User: The target is the glutathione peroxidase homolog BsaA from Staphylococcus epidermidis.

Target sequence: MSIYDIAVENYDGSTYLLKRYKGKVLIIVNTATNCTLNDQFNKLEMLYKKYHKYGLEILSFPCNDFNNQEPGLIKDIYRVYKYKFGITFPIHAKINVNGEHEHPLYTLLKCKQPGLFGSQIKWNFTKFVVDQQGNIVKRFLPCDNPNQMEKLIRQLLK

Starting binder: GKEFTVSSKQVIEQAEKYGFPDDVIERFKKSKGTLTLKQIHDLAGKPSKEAIFDLMMALIEENGALNADTVDQVHRVLQ

Co-folded model of the target and the binder:
């Protein structure tokens, strides 16, 4: 199964296939506004502003799986992303990343880039990088600063 | 919040389960009683950041202590 065959839901309920991003480098990240790692929103936005015109997309997926740090309705969550954190990259509907109701996107990501002690997503702000051909090439830890992805992003965008 | 600690026995068991190097496991064995996340990091030494992160998260989860405070402790130690 290709990542491009996977459907995702935008914050507004509209759905689309990830094939719209063929030829782009993707960062896919599960996010939470009430997490102490939320300074990563600013760092992700800085990467997006710098590389979007060269073919980088950042796909954020609000997720309440970890310590209830993304509660509430997507409508209210979207407002926090936009107006508190100034996010301009795509914001999607809330999803689960582990367990019985995990989104098919995360089933694929975890299969292609498992962790050392198993494939489960361990916390908010786990990041996956996808190359221009749809290959999931690397998984970054929650504690990995987004700046650590920049070298790989540049290499893939060449 | 309170500093997370875990018995050296639990650390040894998880480290053995996930194939940590023998020299790292011997360092854990020389420790007695309980270990903090910082002590686990310092004793582990050279294993990758990913391996140490996964060990810490597994220990926290096994002890029913997975929450924002303990995860913040992990991040502070690994920064």
């Amino acid at each position: 199964m290709s990542i491009y065959d996977i459907a995702v839901e935008n914050y507004d309920g509209s759905t689309y296939l990830l094939k719209r991003y063929k030829g782009k480098v993707l960062i896919i990240v599960n996010t939470a506004t009430n997490c102490t790692l939320n300074d990563q929103f600013n760092k992700l936005e800085m990467l997006y502003k710098k590389y979007h015109k060269y073919g980088l997309e950042i796909l954020s997926f609000p997720c309440n799986d970890f310590n209830n740090q993304e509660p509430g309705l997507i409508k209210d969550i979207y407002r926090v992303y936009k107006y508190k954190f100034g996010i301009t990259f795509p914001i999607h509907a809330k999803i689960n990343v582990n367990g019985e109701h995990e989104h098919p996107l995360y089933t694929l990501l975890k299969c292609k880039q498992p962790g050392l002690f198993g494939s489960q997503i361990k916390w908010n702000f786990t990041k996956f990088v996808v190359d221009q051909q749809g290959n999931i090439v690397k998984r970054f830890l929650p504690c990995d600063n987004p700046n650590q992805m920049e070298k790989l992003i540049r290499q893939l965008l060449k | 919040g309170k500093e997370f600690t875990v018995s050296s026995k639990q650390v040894i068991e998880q480290a053995e389960k996930y194939g940590f190097p023998d020299d790292v496991i011997e360092r854990f064995k020389k420790s007695k009683g309980t270990l903090t996340l910082k002590q686990i990091h310092d004793l582990a030494g050279k294993p990758s950041k990913e391996a140490i992160f996964d060990l810490m998260m597994a220990l926290i989860e096994e002890n029913g202590a997975l929450n924002a405070d303990t995860v913040d402790q992990v991040h502070r130690v690994l920064q």

Model: All structures and binding outcomes here are computed predictions, not measurements.

User: What do the binder replacements Tyr18→Phe, Asp54→Glu and Asp72→Asn do together?

Model: Predicted affinity is about unchanged, so the starting binder remains the parent sequence. Phe18 still lies against target Phe117. Glu54 keeps the salt bridge to target Lys122 but loses the hydrogen bonds to the backbone of Leu116 and Phe117, and Asn72 loses the bond to target Thr36. New contacts from binder Ala51 and His75 may compensate.

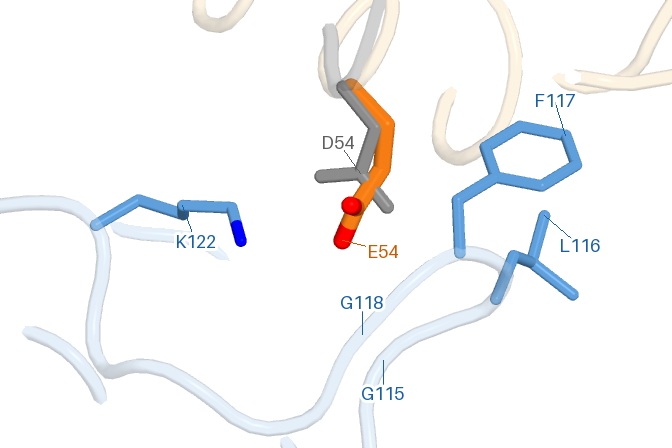
Asp54→Glu, with the old side chain gray, the new one orange, and target residues including Leu116, Phe117 and Lys122 blue. In every panel, a dashed line is a polar contact in that particular model; the discussion ignores those that don't recur across predictions.

User: What about His75→Phe?

Model: This is predicted to bind better and becomes the parent sequence. Phe75 keeps histidine's contacts with target Leu37, Trp123 and Cys143 and adds Pro142, while binder Lys49 gains a hydrogen bond to the target's Cys143 backbone. This largely nonpolar patch probably prefers a hydrophobic side chain.

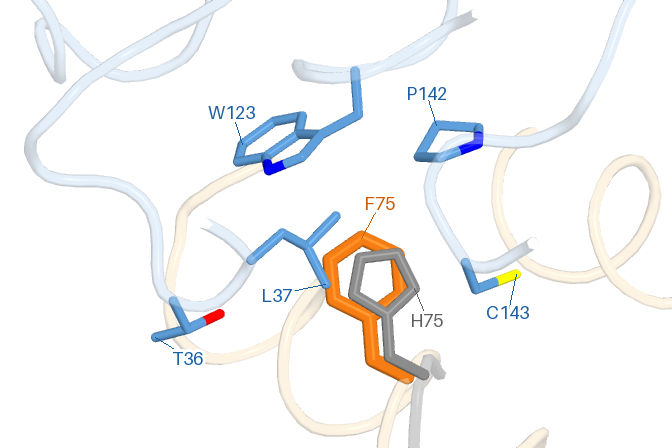
His75→Phe beside target Leu37, Trp123, Pro142 and Cys143.

User: And Leu78→Tyr?

Model: Predicted affinity decreases, so leucine stays. Tyrosine rests on target Cys143, which leucine only grazes, but binder Lys49 loses its hold on that residue, possibly a poor exchange.

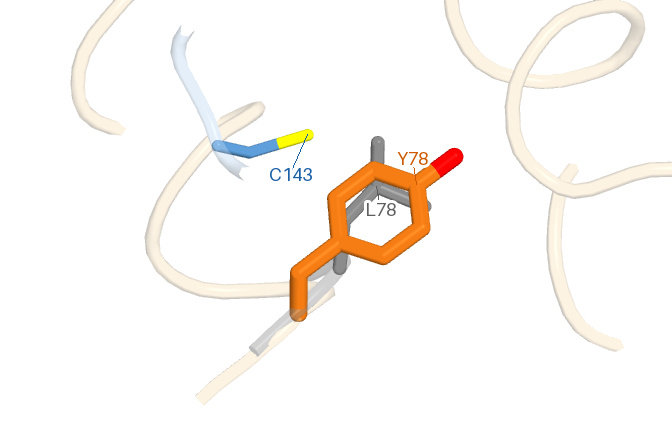
Leu78→Tyr beside target Cys143.

User: What happens with Phe75→Gly?

Model: It is far inferior by the score. Without a side chain, the position loses target Leu37, Trp123 and Pro142, and binder Asp72 loses its hydrogen bond to target Thr36. Glycine probably leaves the patch uncovered and may loosen the helix.

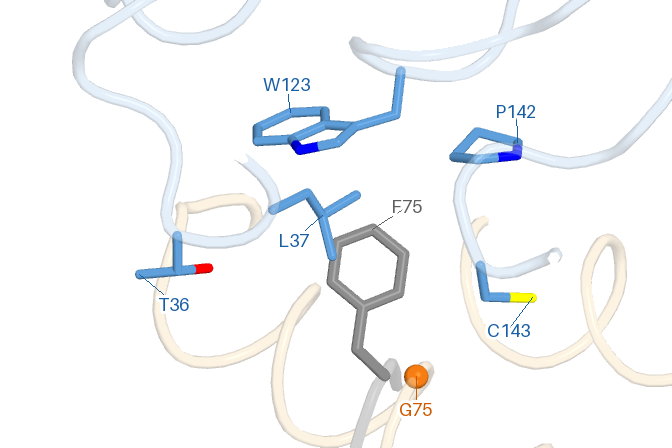
Phe75→Gly with target Thr36, Leu37, Trp123 and Pro142.

User: How do Tyr18→Leu, Lys49→Ala and Asn67→Asp fare in the binder?

Model: The design is predicted to bind worse. Ala49 gives up the salt bridge to target Asp144, the bond to Cys143 and most contact with Leu141. Leu18 still meets target Phe117, and binder position 67 stays peripheral. Losing lysine is the likeliest cause, though this step doesn't isolate it.

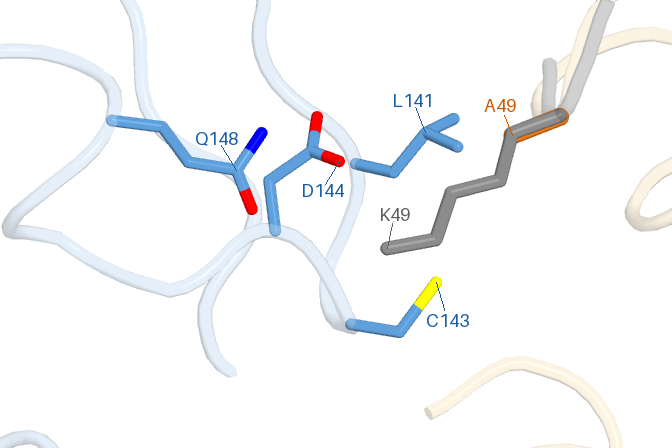
Lys49→Ala near target Leu141, Cys143 and Asp144.

User: What does Glu50→Met do?

Model: It is level by the score, and glutamate stays. Methionine keeps target Leu116 and Leu141 and adds Gly115, while binder Lys49 and Phe53 lose target Cys143. The negative charge at position 50 seems dispensable.

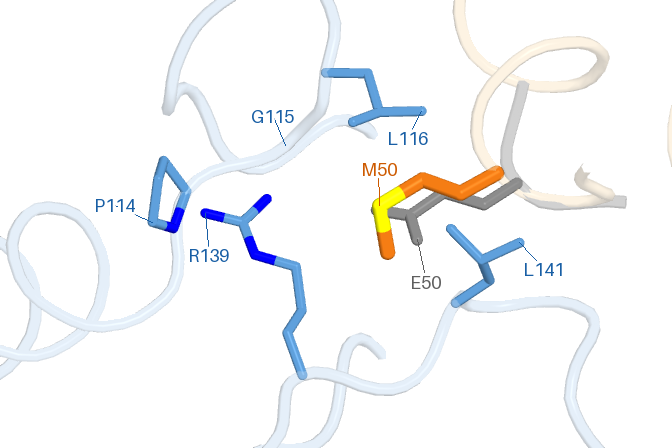
Glu50→Met near target Gly115, Leu116 and Leu141.

User: And Glu50→Val, Phe53→Met and Ala58→Phe together?

Model: Predicted affinity decreases sharply, and no reliable binding arrangement emerges. In the parent sequence, Phe53 lies against target Lys122, Leu141, Pro142 and Cys143, Glu50 meets target Leu116 and Leu141, and Ala58 skims target Phe117. All three share a helix, and their effects can't be separated.

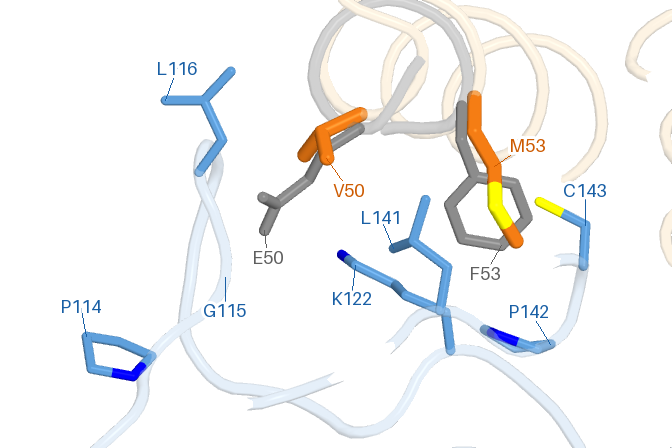
Phe53→Met and Glu50→Val with target Leu116, Lys122, Leu141 and Pro142.

User: What about Lys49→Met, Val71→Met and Phe75→Ile?

Model: This step is inferior by the score. Met49 keeps target Leu141 but loses the polar links to Cys143 and Asp144. Ile75 reaches only target Leu37, while Met71 still touches target Trp123. Binder Asp54 also loses its salt bridge, so several losses could contribute.

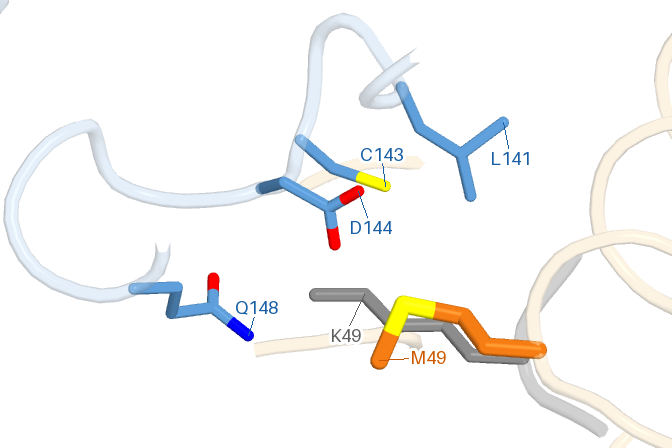
Lys49→Met near target Leu141, Cys143 and Asp144.

User: And Tyr18→Leu alone?

Model: Predicted affinity holds steady, and the parent sequence is kept. Leucine contacts target Phe117 as tyrosine does, so a ring seems unnecessary. That points to the replacements at binder positions 49 and 67 for the earlier decline involving Leu18.

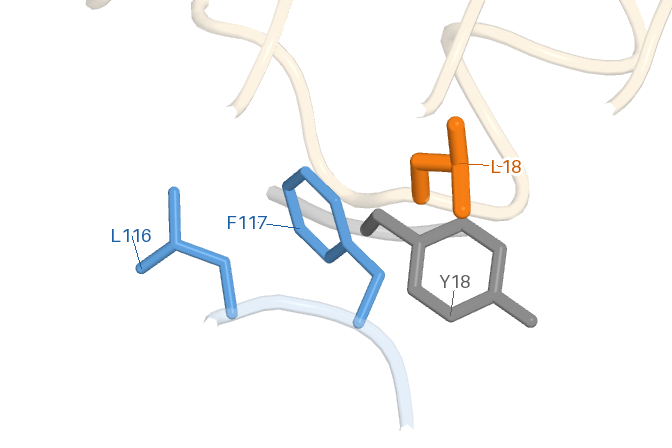
Tyr18→Leu beside target Leu116 and Phe117.

User: What comes of Phe53→Val?

Model: It is predicted to bind far worse, and the binder can't be placed with confidence. Valine is probably too short to span the target surface from Lys122 to Cys143 as phenylalanine does, and its branching suits a helix less well.

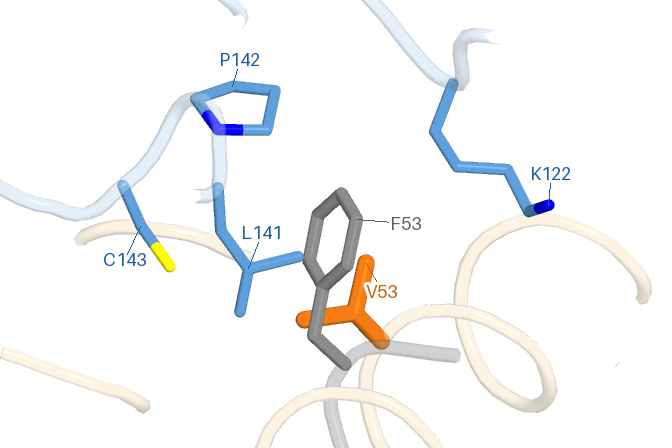
Phe53→Val with target Lys122, Leu141, Pro142 and Cys143.

User: And Phe53→Trp?

Model: Predicted affinity decreases. Tryptophan keeps phenylalanine's partners and adds target Trp123, but binder Lys49 loses target Leu141, and binder Asp54 loses its salt bridge. The larger ring may displace its neighbours.

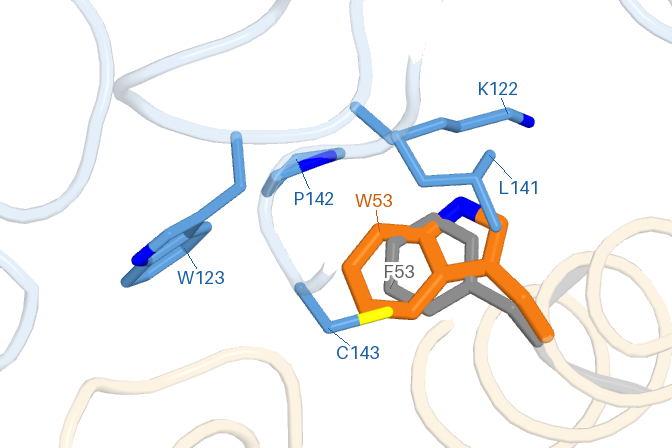
Phe53→Trp with target Lys122, Trp123, Leu141 and Pro142.

User: How does Asp54→Val fare?

Model: By the score, it is far inferior. Valine still touches target Phe117 but can neither hydrogen-bond to the backbone of Leu116 and Phe117 nor pair with Lys122. Losing both kinds of polar contact at once is the likely cost.

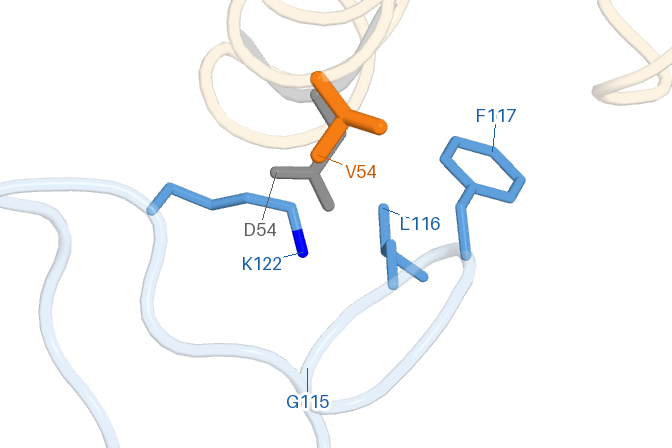
Asp54→Val near target Leu116, Phe117 and Lys122.

User: What about Asp54→Phe, Val71→Ile and Phe75→Lys?

Model: The design is predicted to bind far worse, with no dependable complex to inspect. It removes the carboxylate that holds the target's Leu116–Phe117 backbone, enlarges a side chain facing target Trp123, and brings charge to the nonpolar patch around target Leu37. No single replacement can be blamed.

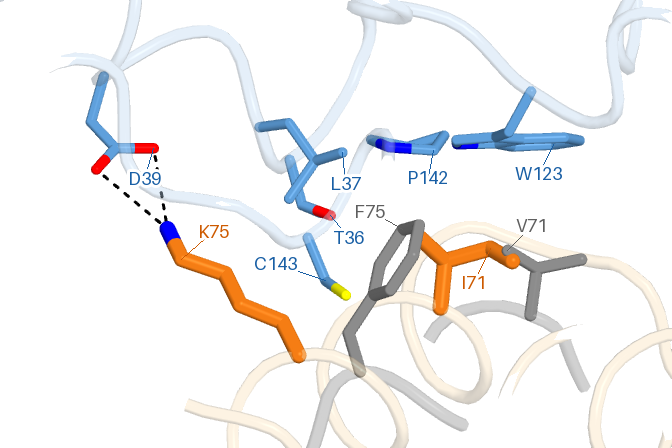
Phe75→Lys and Val71→Ile with target Leu37, Trp123 and Cys143.

User: And Glu50→Phe?

Model: Predicted affinity decreases greatly. The ring adds target Gly115 and Arg139 to glutamate's contacts, but binder Lys49 loses target Leu141 and Cys143. Since flexible methionine is tolerated, rigid bulk may be the problem, though the contacts don't fully explain so large a drop.

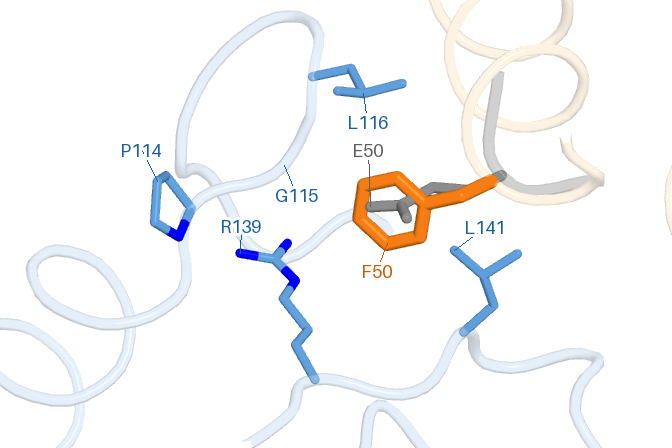
Glu50→Phe near target Gly115, Leu116, Arg139 and Leu141.

User: What does Asp54→Glu do alone?

Model: It is superior by the score and joins Phe75 in the parent sequence. Glu54 keeps the backbone hydrogen bonds to target Leu116 and Phe117 and now nestles against Leu116, although the Lys122 salt bridge goes. The extra methylene may fit this loop better. Its earlier, neutral appearance came with other replacements and His75, so context seems to matter.

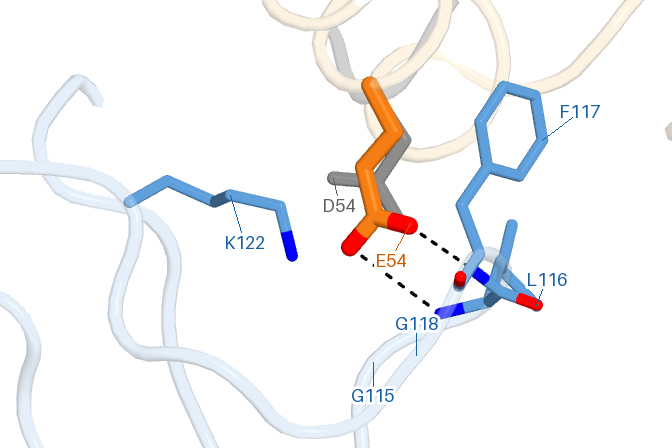
Asp54→Glu near target Leu116, Phe117 and Lys122.

User: What about Phe75→Val?

Model: It is predicted to bind about equally well, and phenylalanine stays. Valine keeps target Leu37 and Cys143 but loses Trp123 and Pro142, while binder Leu78 settles onto target Cys143. A smaller hydrophobic group apparently suffices, at least alongside binder Glu54.

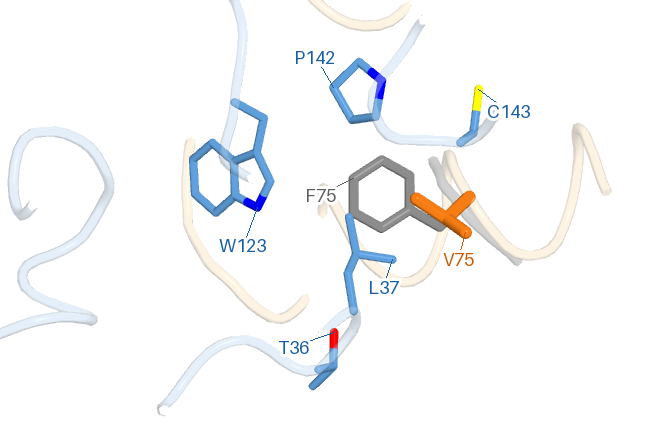
Phe75→Val with target Leu37, Trp123, Pro142 and Cys143.

User: And Phe53→Thr, Ala58→Met and Ala68→Leu?

Model: This step is far inferior by the score, leaving the binder's placement uncertain. Both alanines have little or no target contact, whereas Phe53 covers target Lys122, Leu141 and Pro142. Losing that ring is a plausible cause, given Phe53→Val, but isn't isolated here.

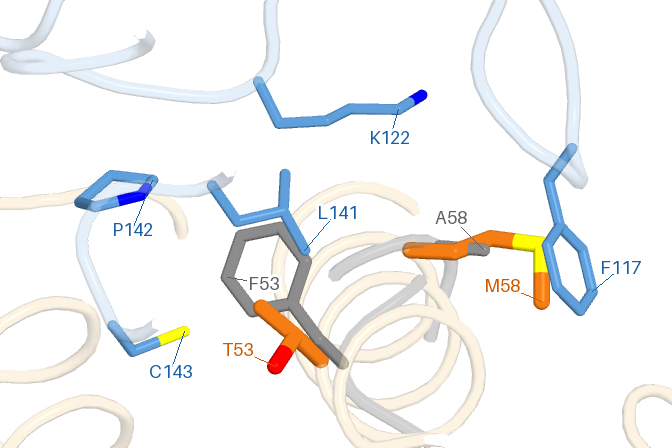
Phe53→Thr and Ala58→Met with target Phe117, Lys122, Leu141 and Pro142.

User: How does Ala68→Ser fare?

Model: Predicted affinity hardly moves, so serine isn't kept. It forms a hydrogen bond to target Asn67, which alanine only brushes. At the interface's edge, such a bond may merely replace one to water.

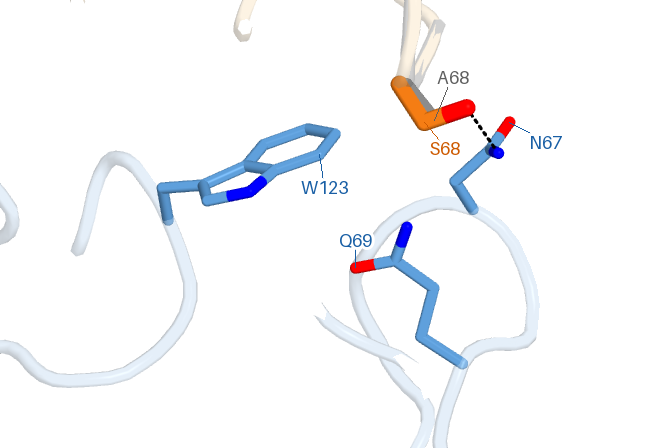
Ala68→Ser near target Asn67, Gln69 and Trp123.

User: What about Gln14→Met, Tyr18→Phe and Ala68→Pro?

Model: Predicted affinity increases slightly, and all three enter the parent sequence. Pro68 sits against target Asn67, Phe18 keeps target Phe117, and position 14 makes no lasting contact before or after. Binder Leu78 also gains target Cys143. Proline may steady the start of its helix, but the gain belongs to the set.

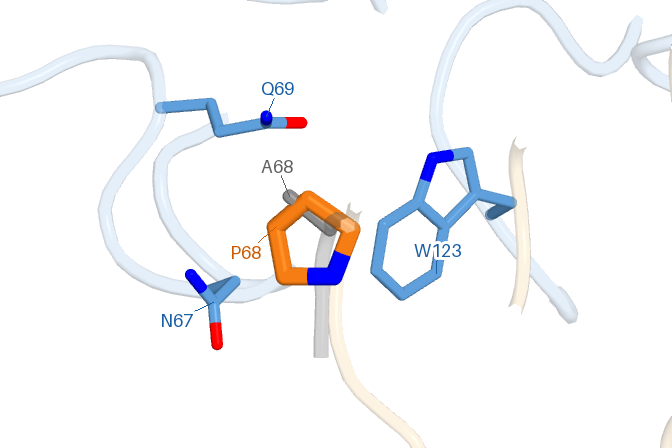
Ala68→Pro near target Asn67, Gln69 and Trp123.

User: Which design is best overall?

Model: The one carrying Gln14→Met, Tyr18→Phe, Asp54→Glu, Ala68→Pro and His75→Phe. It is predicted to bind far better than the start, with a confidently modelled interface.

Its sequence: GKEFTVSSKQVIEMAEKFGFPDDVIERFKKSKGTLTLKQIHDLAGKPSKEAIFELMMALIEENGALNPDTVDQVFRVLQ

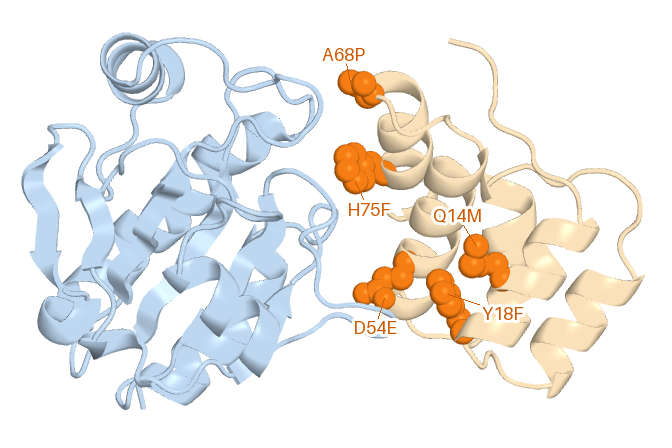
The final complex, with the target pale blue, the binder pale orange and side chains that differ from the start as orange spheres.

User: What does this target want from a binder?

Model: The predictions favor hydrophobic packing flanked by polar anchors. Binder position 53 does best with phenylalanine against target Lys122 and Leu141 through Cys143. Position 54 favors a carboxylate, preferably glutamate, bonded to the target's Leu116–Phe117 backbone. Position 75 favors a hydrophobic group, phenylalanine or valine, against target Leu37 and Cys143. Binder Lys49 appears worth keeping for its links to target Cys143 and Asp144, though it is only replaced in combinations.

Around these, nonpolar binder residues 18, 20 and 51 cover target Phe117, binder Leu66 and Val71 cover target Trp123, and binder Asp72 bonds to target Thr36.

The predictions disfavor shrinking or enlarging binder Phe53, a nonpolar residue at 54, glycine at 75, and aromatic bulk at 50 or 78, even where that bulk adds contacts.